Q: The target is a GNAT family N-acetyltransferase from a Pseudonocardiales bacterium.

Target sequence: MAELLRTNRLLVRDWTTADAEAALKLFGHETLQRWAPEFAGLSGISDAAVMQDVLQRWAVEQRDMSPGTGRWALVALDGGALVGAISLLPMPVPEADVEIECQLAPEYWGRGYITEAAWALAHWAFEHSLVELFALVPPDNARAAATARRIGMEWVGESDKYHGQSLQVFRLRPDDLASAVRNTPG

Starting minibinder: MMKYGNLAVFKNDDFYGARFRDEDGQLIVYQFDDLDEFIDALDENYSNFEEVVDLEELRKELQK

Structure prediction before any mutation:
């Protein structure tokens, strides 16, 4: 089991088959699955053995994924509970672009964990040859849009190329992690 | 961003951040809203930094 990085409260690590029960609960949450085509089939999984097979396949695939990409578990440093999932996966168009996506178990919402995990993973990604990251946010998901802005992402437009709906596209570059504090006039 | 060897320090509208590696090479990325907690966290990790870092001067710089 490889540990990727640590934050104030989180360990980002590879998935293991021991995560299967918690992963069933996490990925079964309906509101998050419709924006994550990589997880689209997981909401139909109700069997821990089937989830174990998925997690085992992800662990094997992780070894051959391109630098700066992967799928990871978010685990609380205090107590070891599964907090959520985070990923850096190639977008289908253009395939060179990488999407960051984070999904938390509902009991961890509203506590700053997405910002903490995503900002940290972006640092890791830019050390691994990535020069841009993207987030695709449904227009009605104000929480996700606010998170994107807090880690320094820039809104760069809308796209209807994904999932048959218009999504807000946010972009992060290495210089955005060090964005200067702005005094907004109005 | 301010760099002190393997320690990078960040400030934005919402938080203070740091990126460094511990003795085992593990990537550590901290994010704190509060400056005093941030400086305390850096102090607790001081042995991991490759350069001498004057944390009180850093605090003053971040308050600007």
């Amino acid at each position: 089991m490889a540990e990727l990085l640590r934050t104030n409260r989180l360990l980002v690590r590879d998935w293991t088959t021991a995560d299967a029960e918690a992963a069933l609960k996490l990925f079964g949450h309906e509101t998050l699955q419709r924006w994550a085509p990589e997880f689209a089939g997981l909401s139909g999984i109700s069997d821990a053995a089937v989830m174990q097979d998925v997690l085992q396949r992800w662990a094997v695939e992780q070894r051959d994924m391109s630098p700066g990409t992967g799928r990871w578990a978010l685990v609380a440093l205090d107590g070891g509970a599964l907090v959520g999932a985070i990923s850096l996966l190639p977008m289908p168009v253009p395939e060179a672009d990488v999407e960051i996506e984070c999904q938390l178990a509902p009991e961890y919402w509203g506590r700053g964990y997405i910002t903490e995990a995503a900002w940290a993973l972006a640092h890791w990604a830019f050390e691994h040859s990535l020069v841009e990251l993207f987030a695709l946010v449904p227009p009605d998901n104000a929480r996700a849009a606010a998170t994107a802005r807090r880690i320094g992402m820039e809104w760069v437009g809308e796209s209807d190329k994904y999932h048959g709906q218009s999504l807000q596209v946010f972009r992060l570059r290495p210089d955005d992690l060090a964005s200067a504090v702005r005094n907004t006039p109005g | 961003m301010m760099k002190y060897g393997n320690l990078a320090v960040f400030k934005n509208d919402d938080f203070y951040g740091a990126r460094f590696r511990d003795e085992d090479g593990q990537l550590i990325v901290y994010q704190f809203d509060d400056l005093d907690e941030f400086i305390d966290a850096l102090d607790e990790n001081y042995s991991n930094f490759e350069e001498v870092v004057d944390l009180e001067e850093l605090r003053k710089e971040l308050q600007k």

A: All structures and binding effects here are computed predictions that experiments would have to confirm.

Q: The binder's loop residue F15 rests against W119 on a target helix. What does F15T do?

A: It is expected to reduce affinity sharply. T15 makes no lasting target contact, probably because threonine is too small to cover the tryptophan.

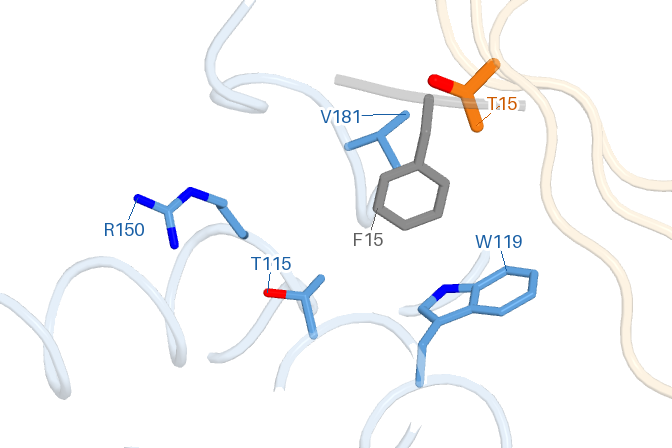
F15T, with the old side chain gray, the new one orange, and target residues T115, W119 and R150 blue. Dashes in these pictures mark polar contacts in a single prediction; the text counts only contacts that most of the models share.

Q: What about F15E, placing a charge beside the target's W119?

A: This design is predicted to bind far worse, and no reliable bound arrangement emerges. A carboxylate is probably costly to bury against that ring.

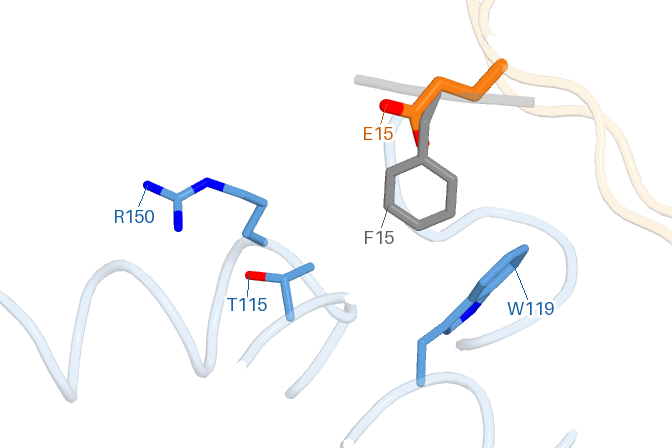
F15E beside target residues T115, W119 and R150.

Q: In the binder's strands, R19 contacts target H123 and E127, L27 lies against target L5 and W124, and Q31 meets target N8 and T115. How does R19T/L27K/Q31R fare?

A: The modelled interface deteriorates greatly. The binder shifts, K27 takes over position 19's salt bridge to target E127, and R31 reaches the backbone of target R150. Charge at the greasy position 27 may hurt, but no replacement is isolated.

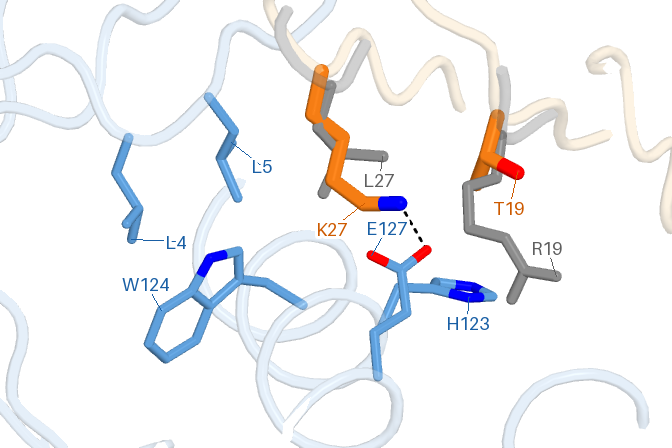
L27K and R19T near target L5, H123, W124 and E127.

Q: And D13I/Q31N/F32N? The binder's loop residue D13 has no stable partner, while Q31 and F32 both contact target N8.

A: The combination is computed to be unfavorable. I13 reaches target A180, and N31 keeps its backbone bond to N8 while touching target W119, but N32 disengages. Losing that phenylalanine's packing is one possible cause.

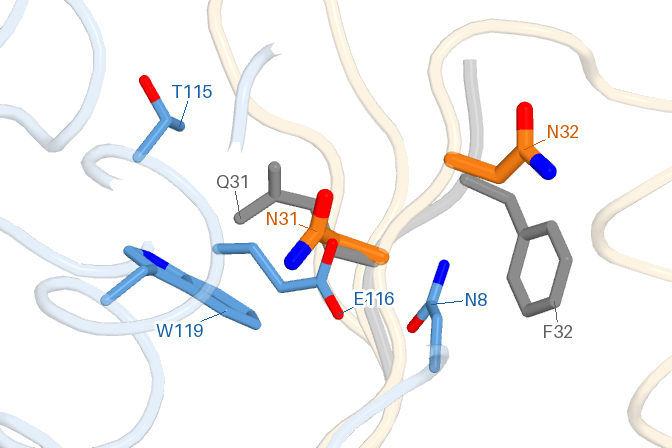
Q31N and F32N with target N8, T115 and W119.

Q: Y30, in the binder's fourth strand, lies against target T7 and N8. What happens with Y30L?

A: It is expected to enhance affinity, and this becomes the working design. L30 touches only N8, while binder Q31 gains contact with target E116. Leucine may fit more comfortably, though the contacts offer no clear explanation.

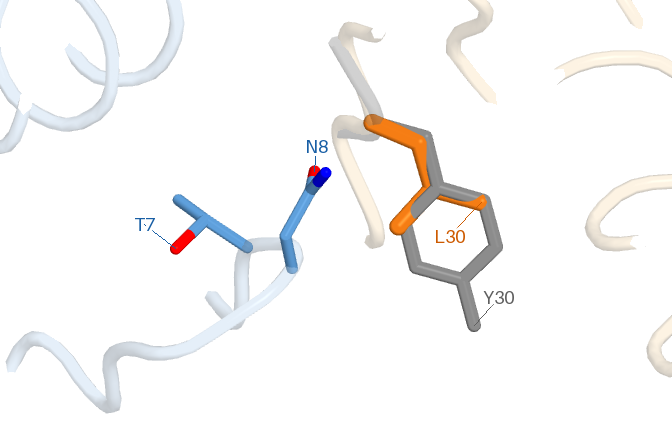
Y30L next to target T7 and N8.

Q: How does F15Y affect the ring that sits on target W119?

A: Predicted binding is much worse. Y15 leaves W119 and only grazes target T115 and R150, suggesting that the added hydroxyl is poorly accommodated.

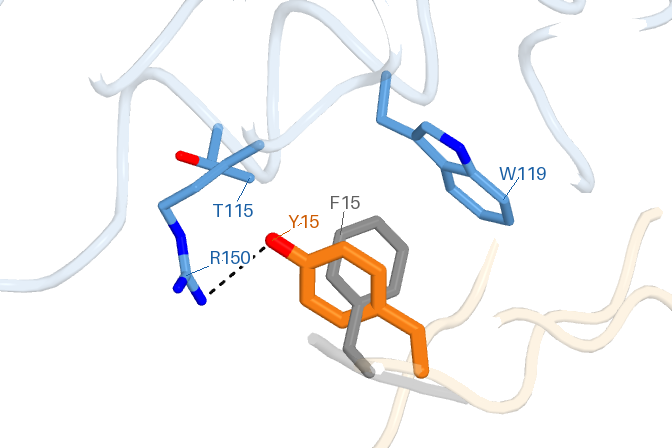
F15Y among target T115, W119 and R150.

Q: Q26, on the binder's fourth strand, hydrogen-bonds to the backbone of target L4 and leans on target R6. What about Q26W?

A: Expected affinity hardly changes, so Q26 stays. W26 trades those contacts for packing against target E3, and binder N12 bonds to the backbone of target R150. Gains and losses may cancel.

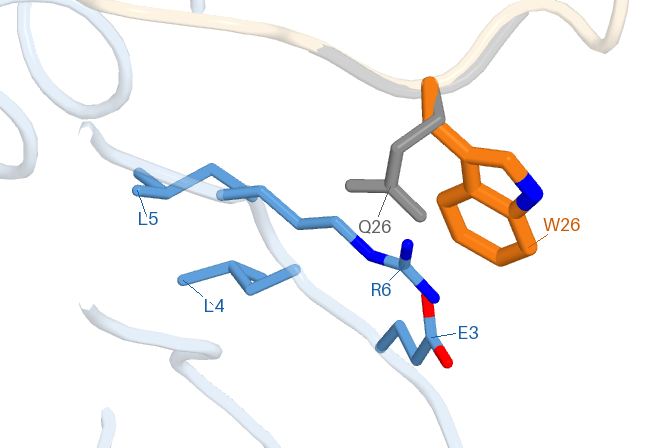
Q26W alongside target E3, L4 and R6.

Q: Binder Q31 now touches target E116 and bonds through its backbone to target N8. What does Q31M do?

A: It is computed to be roughly neutral and is not kept. M31 retains both contacts and adds target T115 and W119, so extra packing here seems insufficient by itself.

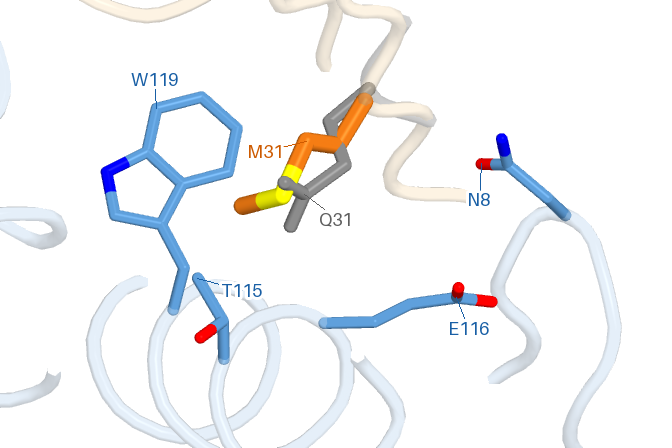
Q31M with target N8, T115, E116 and W119.

Q: Binder D13 and R19 form salt bridges with target R182 and E127, respectively, and L30 touches target N8. What comes of D13Y/R19F/L30Y?

A: These replacements are expected to reduce affinity greatly. Both bridges vanish: Y13 meets target N183, and F19 retains only packing against target H123. Y30 merely brushes the target. Lost charge pairing and the reversal of Y30L may both contribute.

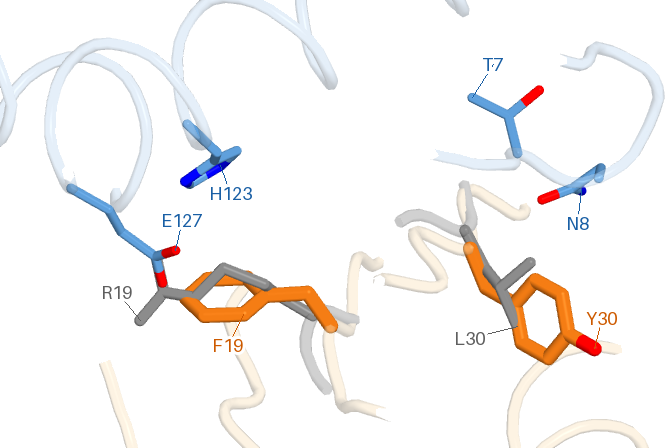
R19F and L30Y near target T7, N8, H123 and E127.

Q: What about M1V/D13Y/G17W? Binder M1 skims target A178, D13 pairs with target R182, and G17, in the third strand, lightly touches target W119.

A: The design is predicted to bind far worse, with no dependable placement on the target. Tryptophan may crowd the space glycine leaves, although the other replacements could share the blame.

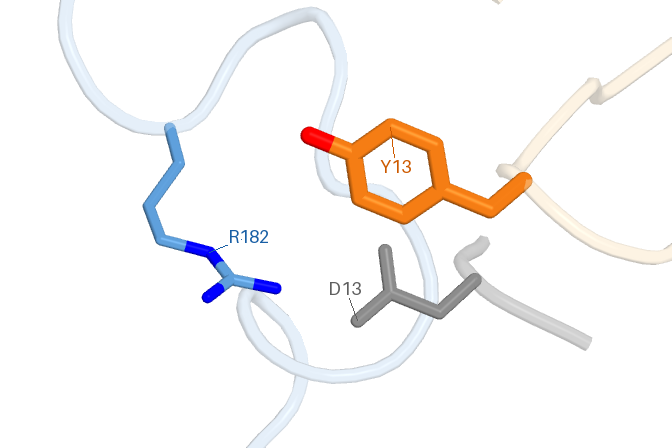
D13Y beside target R182.

Q: Binder L27 nestles against target L5 and W124 and pairs its backbone with target R6. How does L27Q fare?

A: The modelled interface deteriorates severely. Q27 preserves the backbone pairing but loses both packing partners, suggesting that this patch needs a hydrophobic side chain.

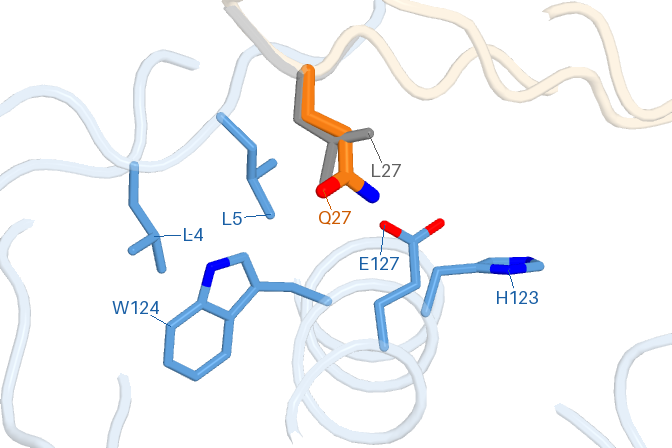
L27Q facing target L5, H123 and W124.

Q: Binder M1 skims target A178, loop residue N12 grazes target R150 and S179, and Q31 contacts target N8 and E116. What does M1P/N12R/Q31V do?

A: The modelled interface improves, and all three join the working design. R12 hydrogen-bonds to the target backbone at R150, I151, D176, L177 and S179. V31 adds target W119, P1 still skims A178, and binder F15 gains target T115 and R150. Arginine can reach exposed carbonyls and valine suits strands, so either may help, but neither can be credited alone.

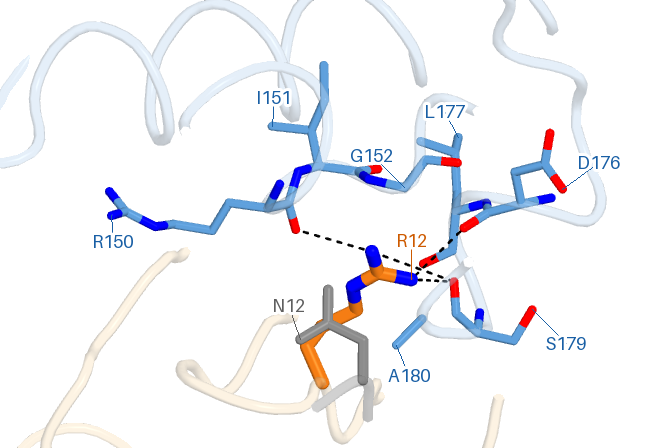
N12R amid target R150, I151, D176, L177 and S179.

Q: With binder F15 now against target T115, W119 and R150, what happens with F15L?

A: It is computed to be strongly unfavorable. L15 touches the same residues, but binder F10 loses target L177 and A178, and binder R12 loses its bond to R150. Phenylalanine's flat ring may seat this region in a way leucine cannot.

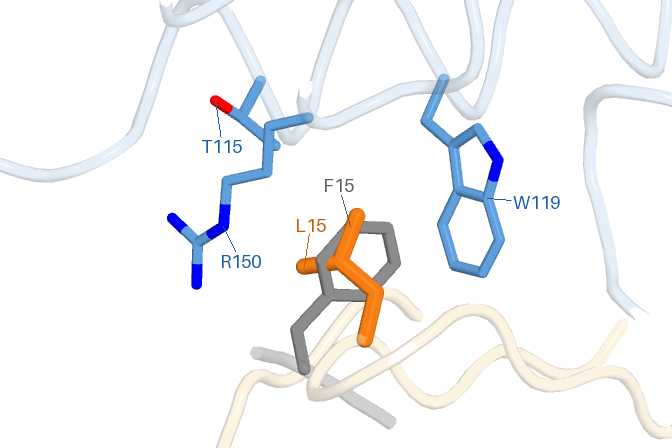
F15L with target T115, W119 and R150.

Q: And L27W, where the binder's leucine meets target L5 and W124?

A: That design is predicted to bind worse. W27 keeps those partners and reaches target E127, but binder R21 loses its salt bridge to E127, and binder R12 its bond to target I151. The larger ring may disturb neighboring contacts.

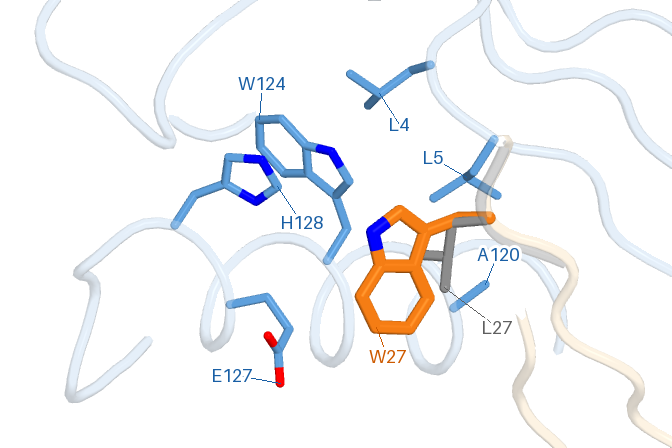
L27W near target L5, W124 and E127.

Q: F10, in the binder's second strand, touches target W119, H123, L177 and A178. R12 bonds to the target backbone, and Q26 to target E3 and R6. What about F10Y/R12N/Q26I?

A: Predicted binding is about the same, so the working design stands. Y10 keeps the same partners, N12 touches target A180, I26 meets target L5, and binder V29 gains a backbone bond with target N8. Either R12's bonds are dispensable or the other changes compensate.

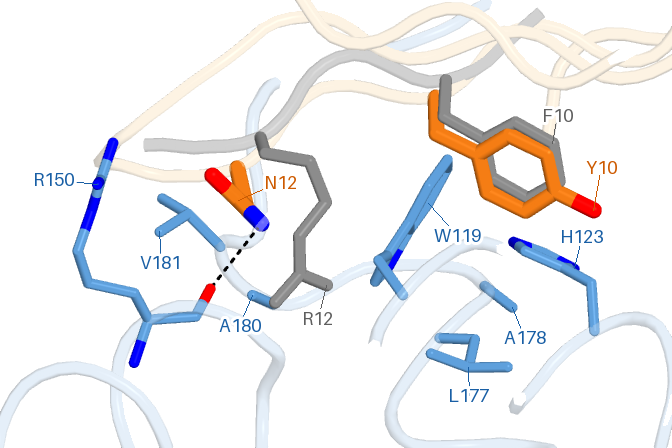
R12N and F10Y with target W119, H123, R150, L177 and A180.

Q: Which design is best overall?

A: The one carrying M1P/N12R/Y30L/Q31V, which is predicted to bind better than the starting design and has a confidently modelled interface.

Its sequence: PMKYGNLAVFKRDDFYGARFRDEDGQLIVLVFDDLDEFIDALDENYSNFEEVVDLEELRKELQK

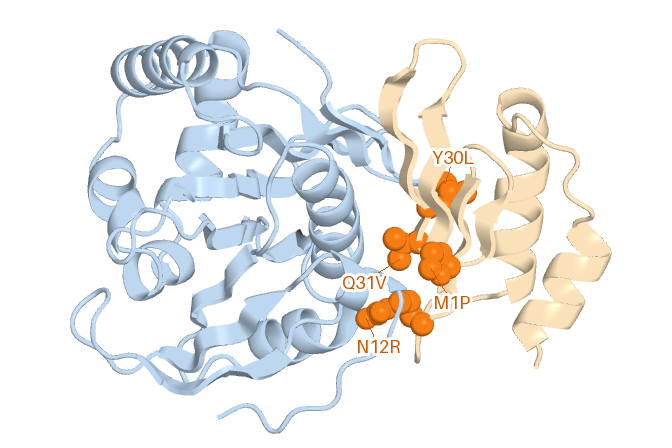
The final complex, with the target pale blue, the binder pale orange, and side chains that differ from the start as orange spheres.

Q: What does this target want from a binder?

A: The predictions favor a binder strand that pairs with the backbone of target R6 through L27 and V29, with hydrophobic side chains covering the target helix around W119 and W124. The clearest preferences are phenylalanine at binder position 15 and leucine at 27. Leucine also beats tyrosine at 30.

In the best model, an aromatic ring at binder position 10 covers target W119 and H123, while binder R19 and R21 pair with target E127. R12 and V31 belong to a favorable combination, though their separate value is uncertain. Position 26 tolerates varied side chains, and 31 accepts glutamine, methionine or valine.

The predictions disfavor smaller, charged or hydroxyl-bearing residues at 15, and polar or oversized ones at 27. Less directly, they warn against bulk at 17 and against giving up the arginine salt bridges to target E127.